Side-chain changes in a nanobody designed against ribosomal protein uL23

The target was the large ribosomal subunit protein uL23 from Candidatus Azambacteria.

Target sequence: MRQYVFRVAPRANKIEIARAVENLYGVTVIRVGTVRVPGKVRRRGRYAGFRPGYKKAIVTLKEGESIELMPK

Starting nanobody, numbered sequentially along the chain: QVQLQESGGGLVQAGGSLRLSCTASGRTFSINQMGWFRQAPGKEREFVATVTFILEKTDYADSVKGRFTISRDNAKNTVYLQMNSLKPEDTAVYYCAASRRVEPRRSDGFDYWGQGTQVTVSS

The predicted pose of the binder on its target:
């Protein structure tokens, strides 16, 4: 089964992620795992020294389905 | 309940650049996708580019890949379309669109539309 990694909004839950991937790519998502990557504190810029964290989603597709991630 | 305002259109020579902006106001927390469509005289409205907020994913029509870049400023509820290496065939009215759902490249999936901004590329 194919797995794809997406950077997702920090507030995204697994149900929202699955629906978004299914709608955008026309595929069937059978599992979503998430990993939160913490923010990094810095002393610069608009956010007083803070680079926001992000969330990764590991999305597993139904067997035989794939997502084309390259320009067509 | 969501209003979209485009800006940045105009007249530019072939090979030039323009940057379009679209700011969303109102109940913007429900928006999960924003993008740009364009319509030249006598033609159907066509997909240009989108950014999907929850996936943080961009998508482009083949005709603009490598020349146009869509980006988002999360703090301002604004998306931008940087248009480089403009060609006369890019001449069109450009419409900002937004959706509560993630939709494919089809205009009929978008819930909210701006009034359009004219982009004219002269040779």
């Amino acid at each position: 089964m194919r797995q794809y990694v997406f950077r997702v909004a920090p507030r995204a839950n697994k149900i929202e992620i699955a629906r978004a991937v299914e709608n955008l790519y026309g595929v069937t998502v059978i599992r979503v795992g998430t990993v939160r990557v913490p923010g990094k504190v810095r002393r610069r810029g608009r956010y007083a020294g803070f680079r926001p964290g992000y969330k990764k989603a590991i999305v597993t597709l139904k067997e035989g389905e794939s997502i084309e991630l390259m320009p067509k | 309940q969501v209003q979209l305002q485009e800006s940045g259109g105009g007249l530019v020579q072939a090979g030039g650049s323009l940057r379009l902006s679209c700011t969303a106001s109102g109940r913007t927390f429900s928006i999960n996708q924003m993008g740009w469509f364009r319509q030249a005289p006598g033609k159907e409205r066509e997909f240009v580019a989108t950014v999907t907020f929850i996936l943080e994913k961009t998508d482009y029509a083949d005709s603009v890949k490598g020349r146009f870049t869509i980006s988002r400023d999360n703090a301002k509820n604004t998306v931008y379309l940087q248009m480089n290496s403009l060609k006369p065939e890019d001449t069109a009215v450009y419409y900002c669109a937004a959706s509560r759902r993630v939709e494919p490249r089809r205009s009929d999936g978008f819930d909210y539309w701006g009034q359009g901004t004219q982009v004219t590329v002269s040779s």

All structures and binding outcomes described here were predicted by computation, not measured.

1. Changing K to W at position 57, in CDR2, gave a variant that ranked about level with the starting nanobody, which remained the working design. The indole lay against target L24 and Y25, which the lysine had only grazed. Other contacts shifted too, and why the added packing brought no benefit was unclear.

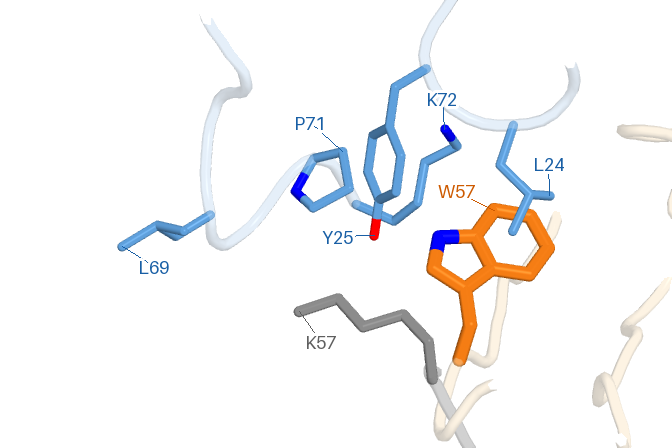
K to W at position 57 near target L24, Y25, L69, P71 and K72, with the old side chain gray, the new orange and target residues blue. Here and below, any dashes link polar atoms that lie close in one sampled model; the text goes by what most predictions agree on, which may be fewer bonds.

2. With K to Y at position 57, the nanobody scored above the start and became the working design. Tyrosine also rested on target L24 and Y25, while binder L55 traded target V21 for F6. An aromatic ring plausibly suited this hydrophobic stretch of helix, although the tryptophan result suggested that its size or shape mattered.

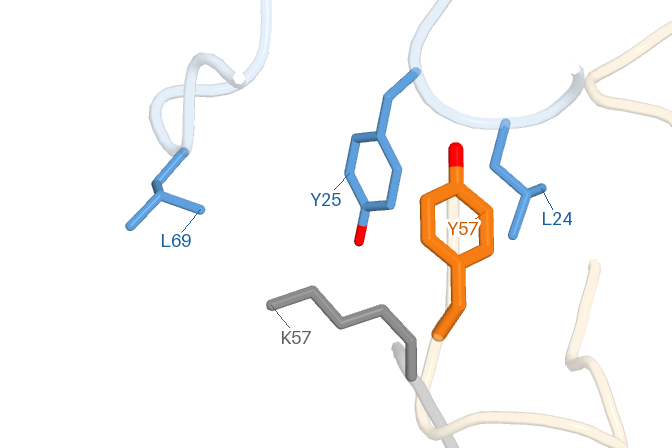
K to Y at position 57, beside target L24, Y25 and L69.

3. The change of I to W at position 31, in CDR1, left the ranking essentially unaltered and was not kept. Both residues hydrogen-bonded to target R11 through their backbone, an interaction that need not depend on the side chain.

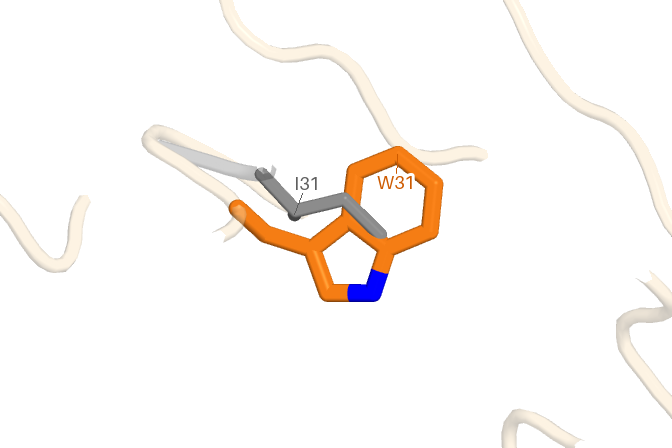
I to W at position 31, with no target residue close enough to draw.

4. A variant carrying L to Y at position 55, in CDR2, ranked far worse than the working design. Leucine had nestled against target F6, A20 and L24, whereas the variant could not be placed reliably on the target. The larger, more polar ring may not have fitted this patch.

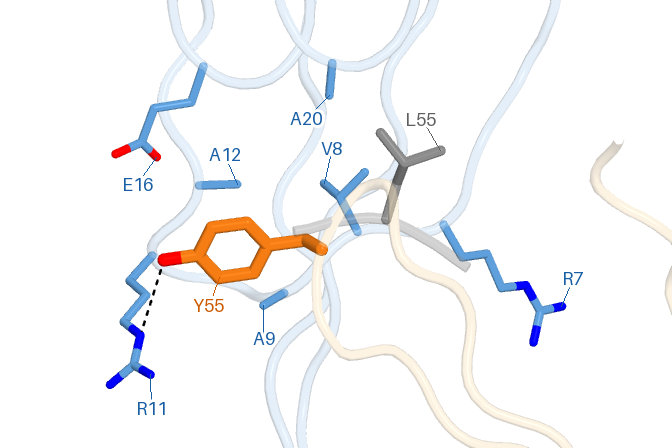
L to Y at position 55, near target R7, V8, E16 and A20.

5. Together, E to V at position 56 (CDR2) and V to I at position 102 (CDR3) were predicted to weaken binding. Binder position 56 lost its backbone hydrogen bond and most of its contact with target R7, while I102 retained valine's contacts with target A20, N23 and L24. Neither change could be blamed separately.

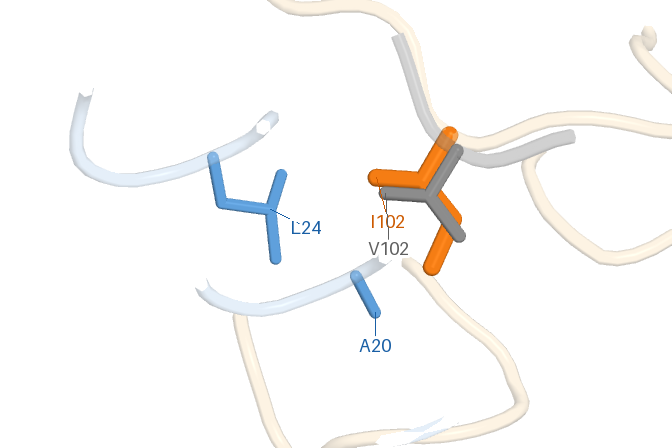
V to I at position 102, beside target A20 and L24.

6. Pairing T to L at position 52 with E to V at position 56, both in CDR2, gave a variant expected to be a stronger binder, and both changes were carried forward. Like threonine, L52 lay against target L24, but it offered a wholly nonpolar surface. V56 kept the backbone bond to target R7 and added contact with V8. Binder I54 and L55 gained packing on the target helix, while two hydrogen bonds to target R11 disappeared. Better hydrophobic packing may have outweighed that loss.

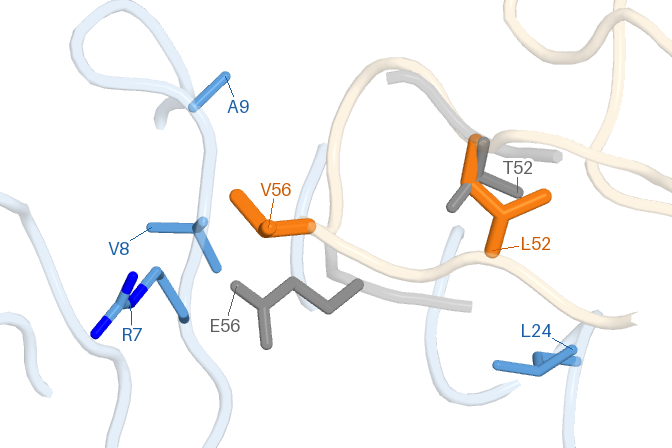
T to L at position 52 and E to V at position 56, with target R7, V8, A9 and L24.

7. The combination of L to R at position 52 and I to V at position 54 scored far below the new working design. No dependable binding arrangement emerged. L52 had covered target L24, and I54 had met target E16, I17 and A20, so either the added charge or the shortened side chain could have disrupted packing on the helix.

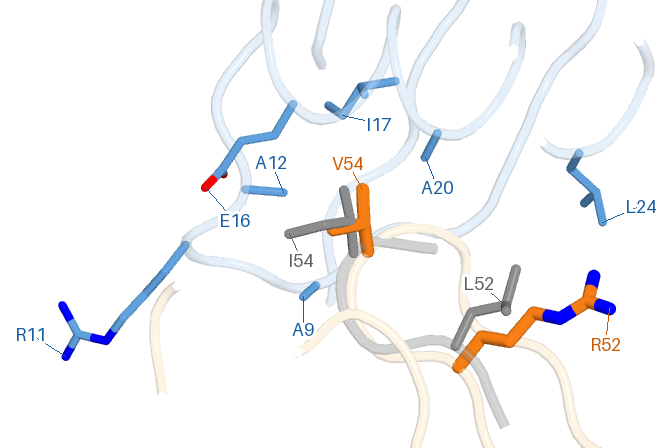
L to R at position 52 and I to V at position 54, near target E16, I17, A20 and L24.

8. After a change of F to Y at position 110, in CDR3, the nanobody was predicted to bind more tightly and became the working design. Neither residue made sustained contact with the target, so the contacts did not explain the benefit of the added hydroxyl.

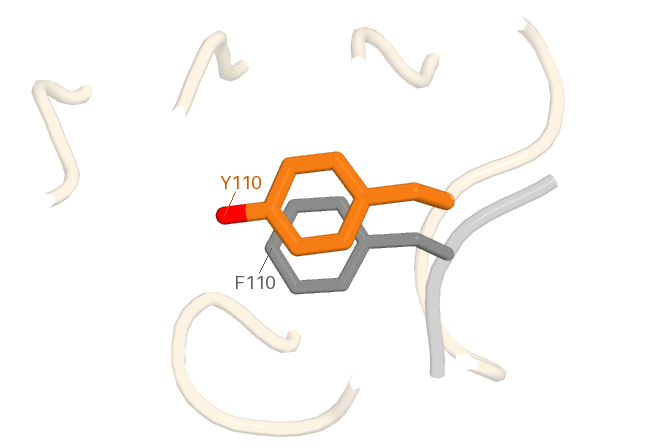
F to Y at position 110, with no target residue within drawing range.

9. Changing L to I at position 55 and V to I at position 102 made the design rank worse. Both positions kept their contacts, and I55 additionally reached target F6 while I102 reached target L24. More contact evidently did not ensure a better fit. Isoleucine at 102 had also appeared in variant 5, but was never tested alone.

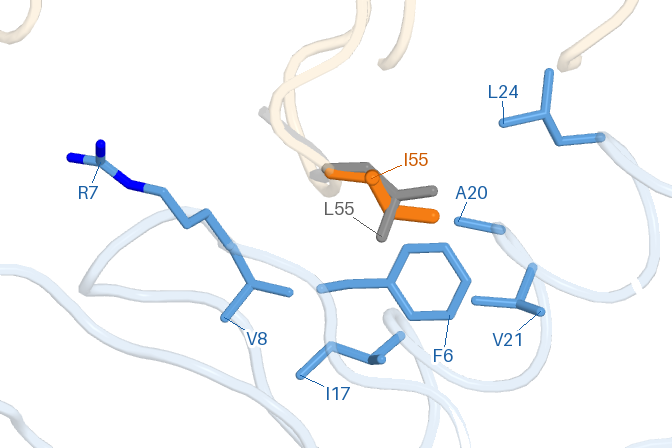
L to I at position 55, among target F6, A20, V21 and L24.

10. A variant with V to E at position 56 and V to A at position 102 was expected to be a much weaker binder. Glutamate preserved the backbone bond to target R7 but lost V8, and alanine only brushed the helix where valine had rested on target A20 and N23. Either loss of packing could have contributed.

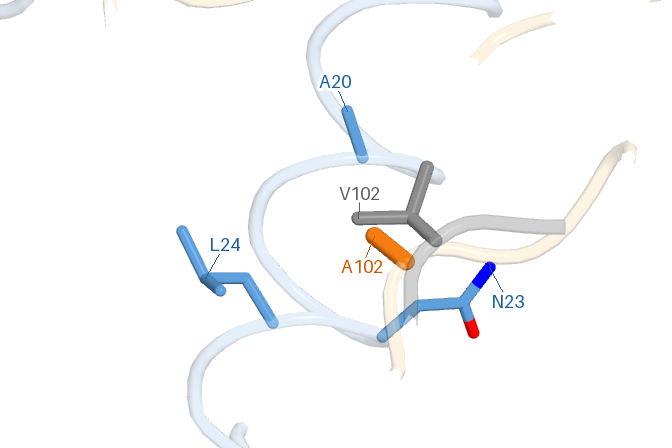
V to A at position 102, facing target A20, N23 and L24.

11. The single change of F to K at position 53, in CDR2, scored below the working design. Both residues made only slight contact with target A9, but binder V102 lost its packing against target A20. Phenylalanine may therefore have helped indirectly, by supporting the arrangement of the loops.

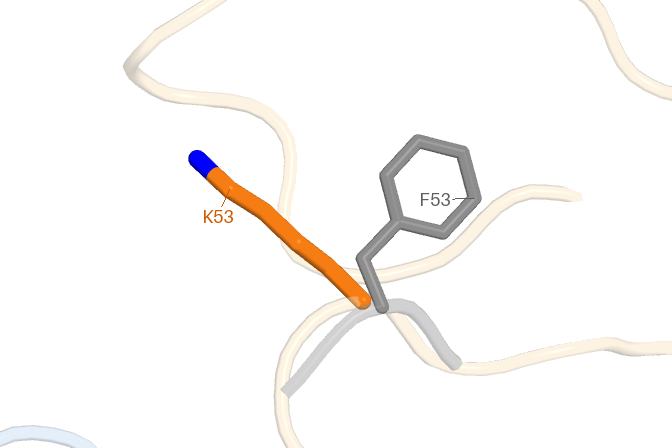
F to K at position 53, with no target residue near enough to show.

12. With F to T at position 53 and D to G at position 59, both in CDR2, the nanobody ranked worse. Threonine gained a hydrogen bond to target R11, and glycine gave up a marginal contact with target K72. Loss of the ring or greater backbone flexibility might have outweighed the new bond.

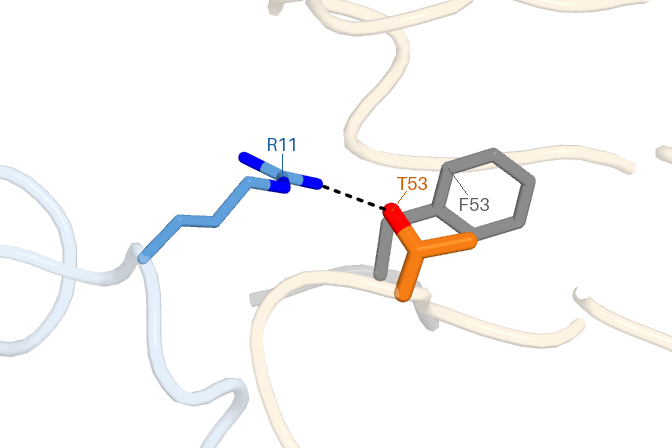
F to T at position 53, beside target R11.

13. Changing F to S at position 29, in CDR1, made no appreciable difference to predicted binding, and the working design stood. Neither the large ring nor the small polar side chain engaged the target consistently.

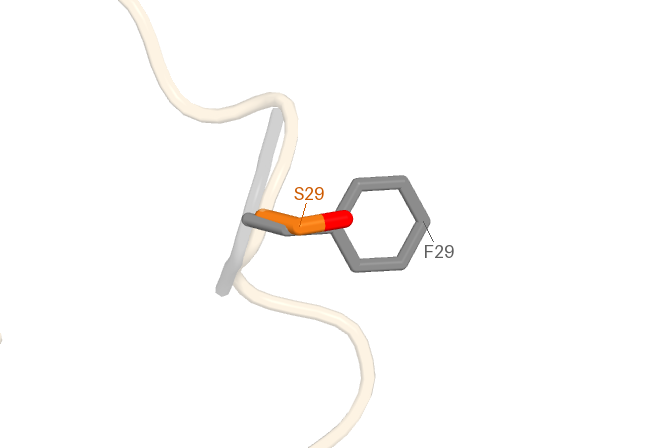
F to S at position 29, with no target residue close enough to appear.

14. The pair F to W at position 53 and V to S at position 56 was predicted to bind much more weakly. Tryptophan only skimmed target A9 and R11. Serine kept the backbone bond but lost the packing on target R7 and V8, and binder I54 and L55 lost helix contacts. New hydrogen bonds from CDR1 to target R11 apparently could not compensate.

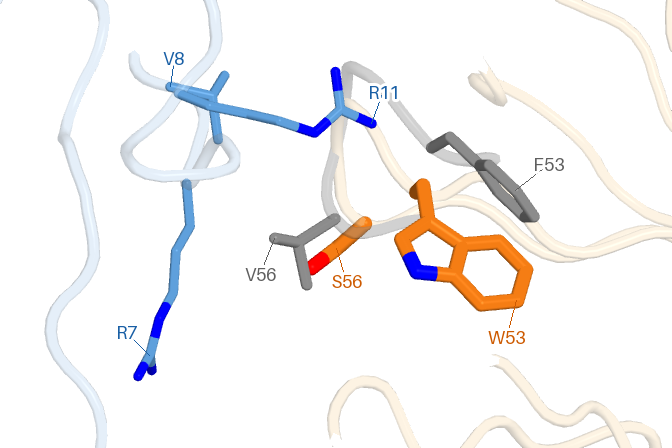
F to W at position 53 and V to S at position 56, with target R7, V8 and R11.

15. Combining F to Y at position 53 with V to A at position 102 gave a variant that scored far below the working design. Tyrosine stayed at the margin, near target A9 and R11, while alanine lost valine's hold on target A20 and N23. The smaller side chain was a plausible cause, though its effect was not isolated.

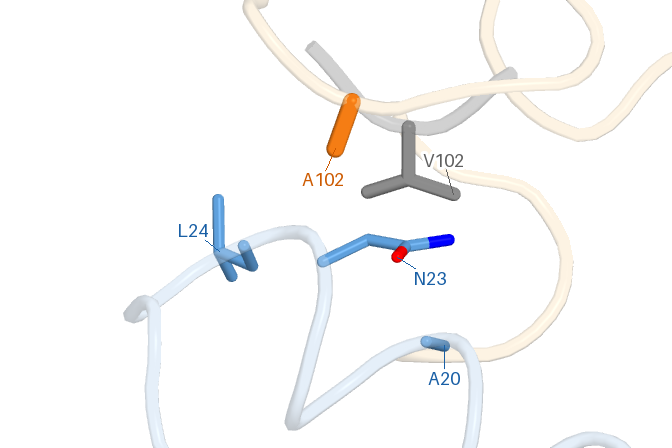
V to A at position 102, near target A20, N23 and L24.

16. The design ranked far worse with F to V at position 53 and Y to I at position 57. V53 remained peripheral, I57 only grazed target L24 where tyrosine had packed, and binder V102 lost target N23. This was consistent with a need for the ring at 57, although position 53 may have shared responsibility.

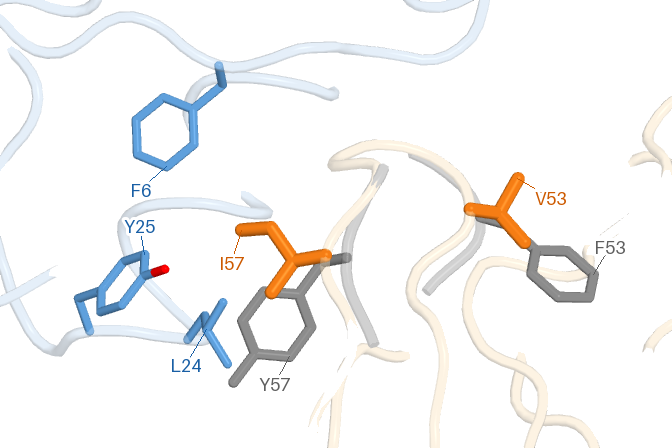
F to V at position 53 and Y to I at position 57, with target F6, L24 and Y25.

17. Weaker binding was predicted for F to V at position 53 together with V to R at position 102. V53 again made little contact, and arginine kept target N23 but lost A20. A long, charged side chain was probably a poor partner for that small nonpolar residue, but the two changes were not separated.

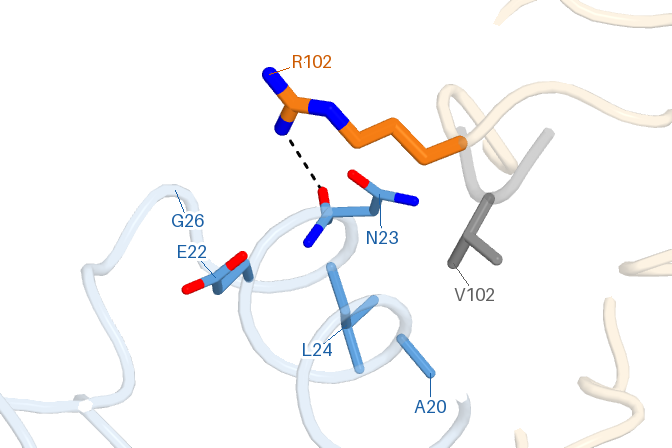
V to R at position 102, near target A20, E22, N23 and L24.

18. A variant bearing V to G at position 56 and P to K at position 104, in CDR3, scored far below the working design. It yielded no trustworthy model of the complex. Valine had lain against target R7 and V8, and proline against target L24. Both restrict the backbone, so their replacement may have cost rigidity as well as packing.

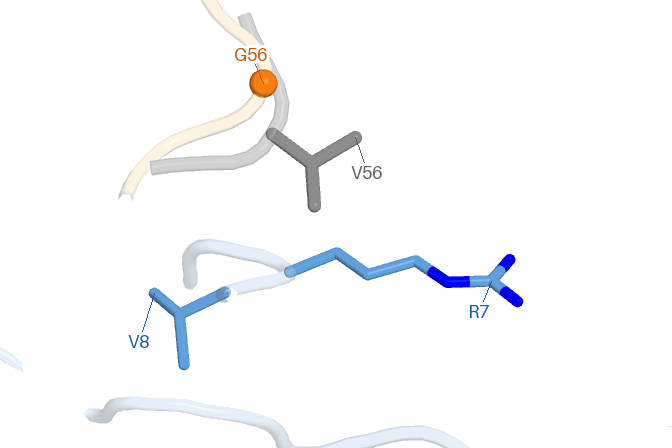
V to G at position 56, beside target R7 and V8.

19. On its own, V to E at position 56 ranked far worse than the working design. Glutamate formed a salt bridge with target R7 and kept the backbone bond, but lost target V8, while binder I54 and L55 lost helix contacts. This reversal isolated the value of valine, whose branched, nonpolar side chain probably seated the loop better than a charge pair could.

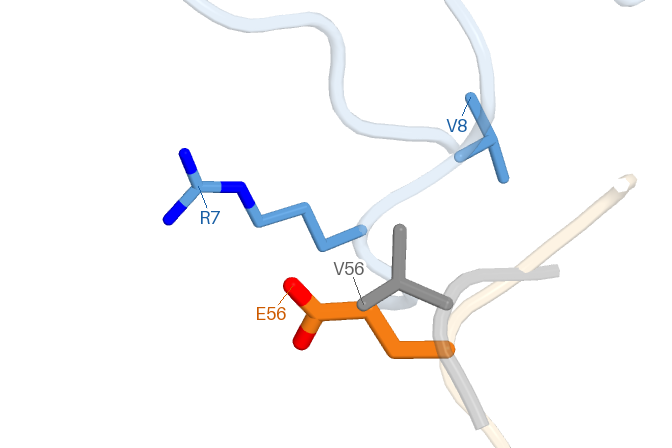
V to E at position 56, alongside target R7 and V8.

The best design was variant 8, which carried T to L at position 52, E to V at position 56, K to Y at position 57 and F to Y at position 110. It ranked far better than the start, and its interface was predicted with moderate confidence.

Final sequence: QVQLQESGGGLVQAGGSLRLSCTASGRTFSINQMGWFRQAPGKEREFVATVLFILVYTDYADSVKGRFTISRDNAKNTVYLQMNSLKPEDTAVYYCAASRRVEPRRSDGYDYWGQGTQVTVSS

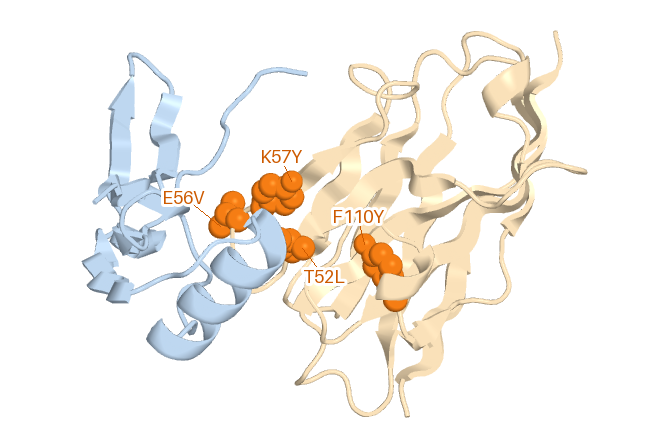
The final complex, with the target pale blue, the binder pale orange and the side chains that differ from the start as orange spheres.

Overall, the predictions favored a largely hydrophobic CDR2, secured by backbone hydrogen bonds from binder I54 and V56 to target A9 and R7, respectively. Aliphatic side chains at binder positions 54 and 55 covered the target helix around I17, A20 and V21, and valine at 56 met target V8. Binder L52, Y57 and P104 gathered around target L24, while the compact V102 rested on target A20 and N23. Single changes supported leucine at 55, valine at 56 and tyrosine at 57, as well as phenylalanine at 53 and tyrosine at 110, which made little or no direct contact. The preferences at 52, 54, 102 and 104 rested only on paired changes.

The predictions disfavored lysine at 53, tyrosine at 55 and glutamate at 56, and every variant that replaced F53 or V102 ranked worse. Added hydrogen bonds to target R11 or a salt bridge to target R7 were not favored when they came at the expense of nonpolar packing.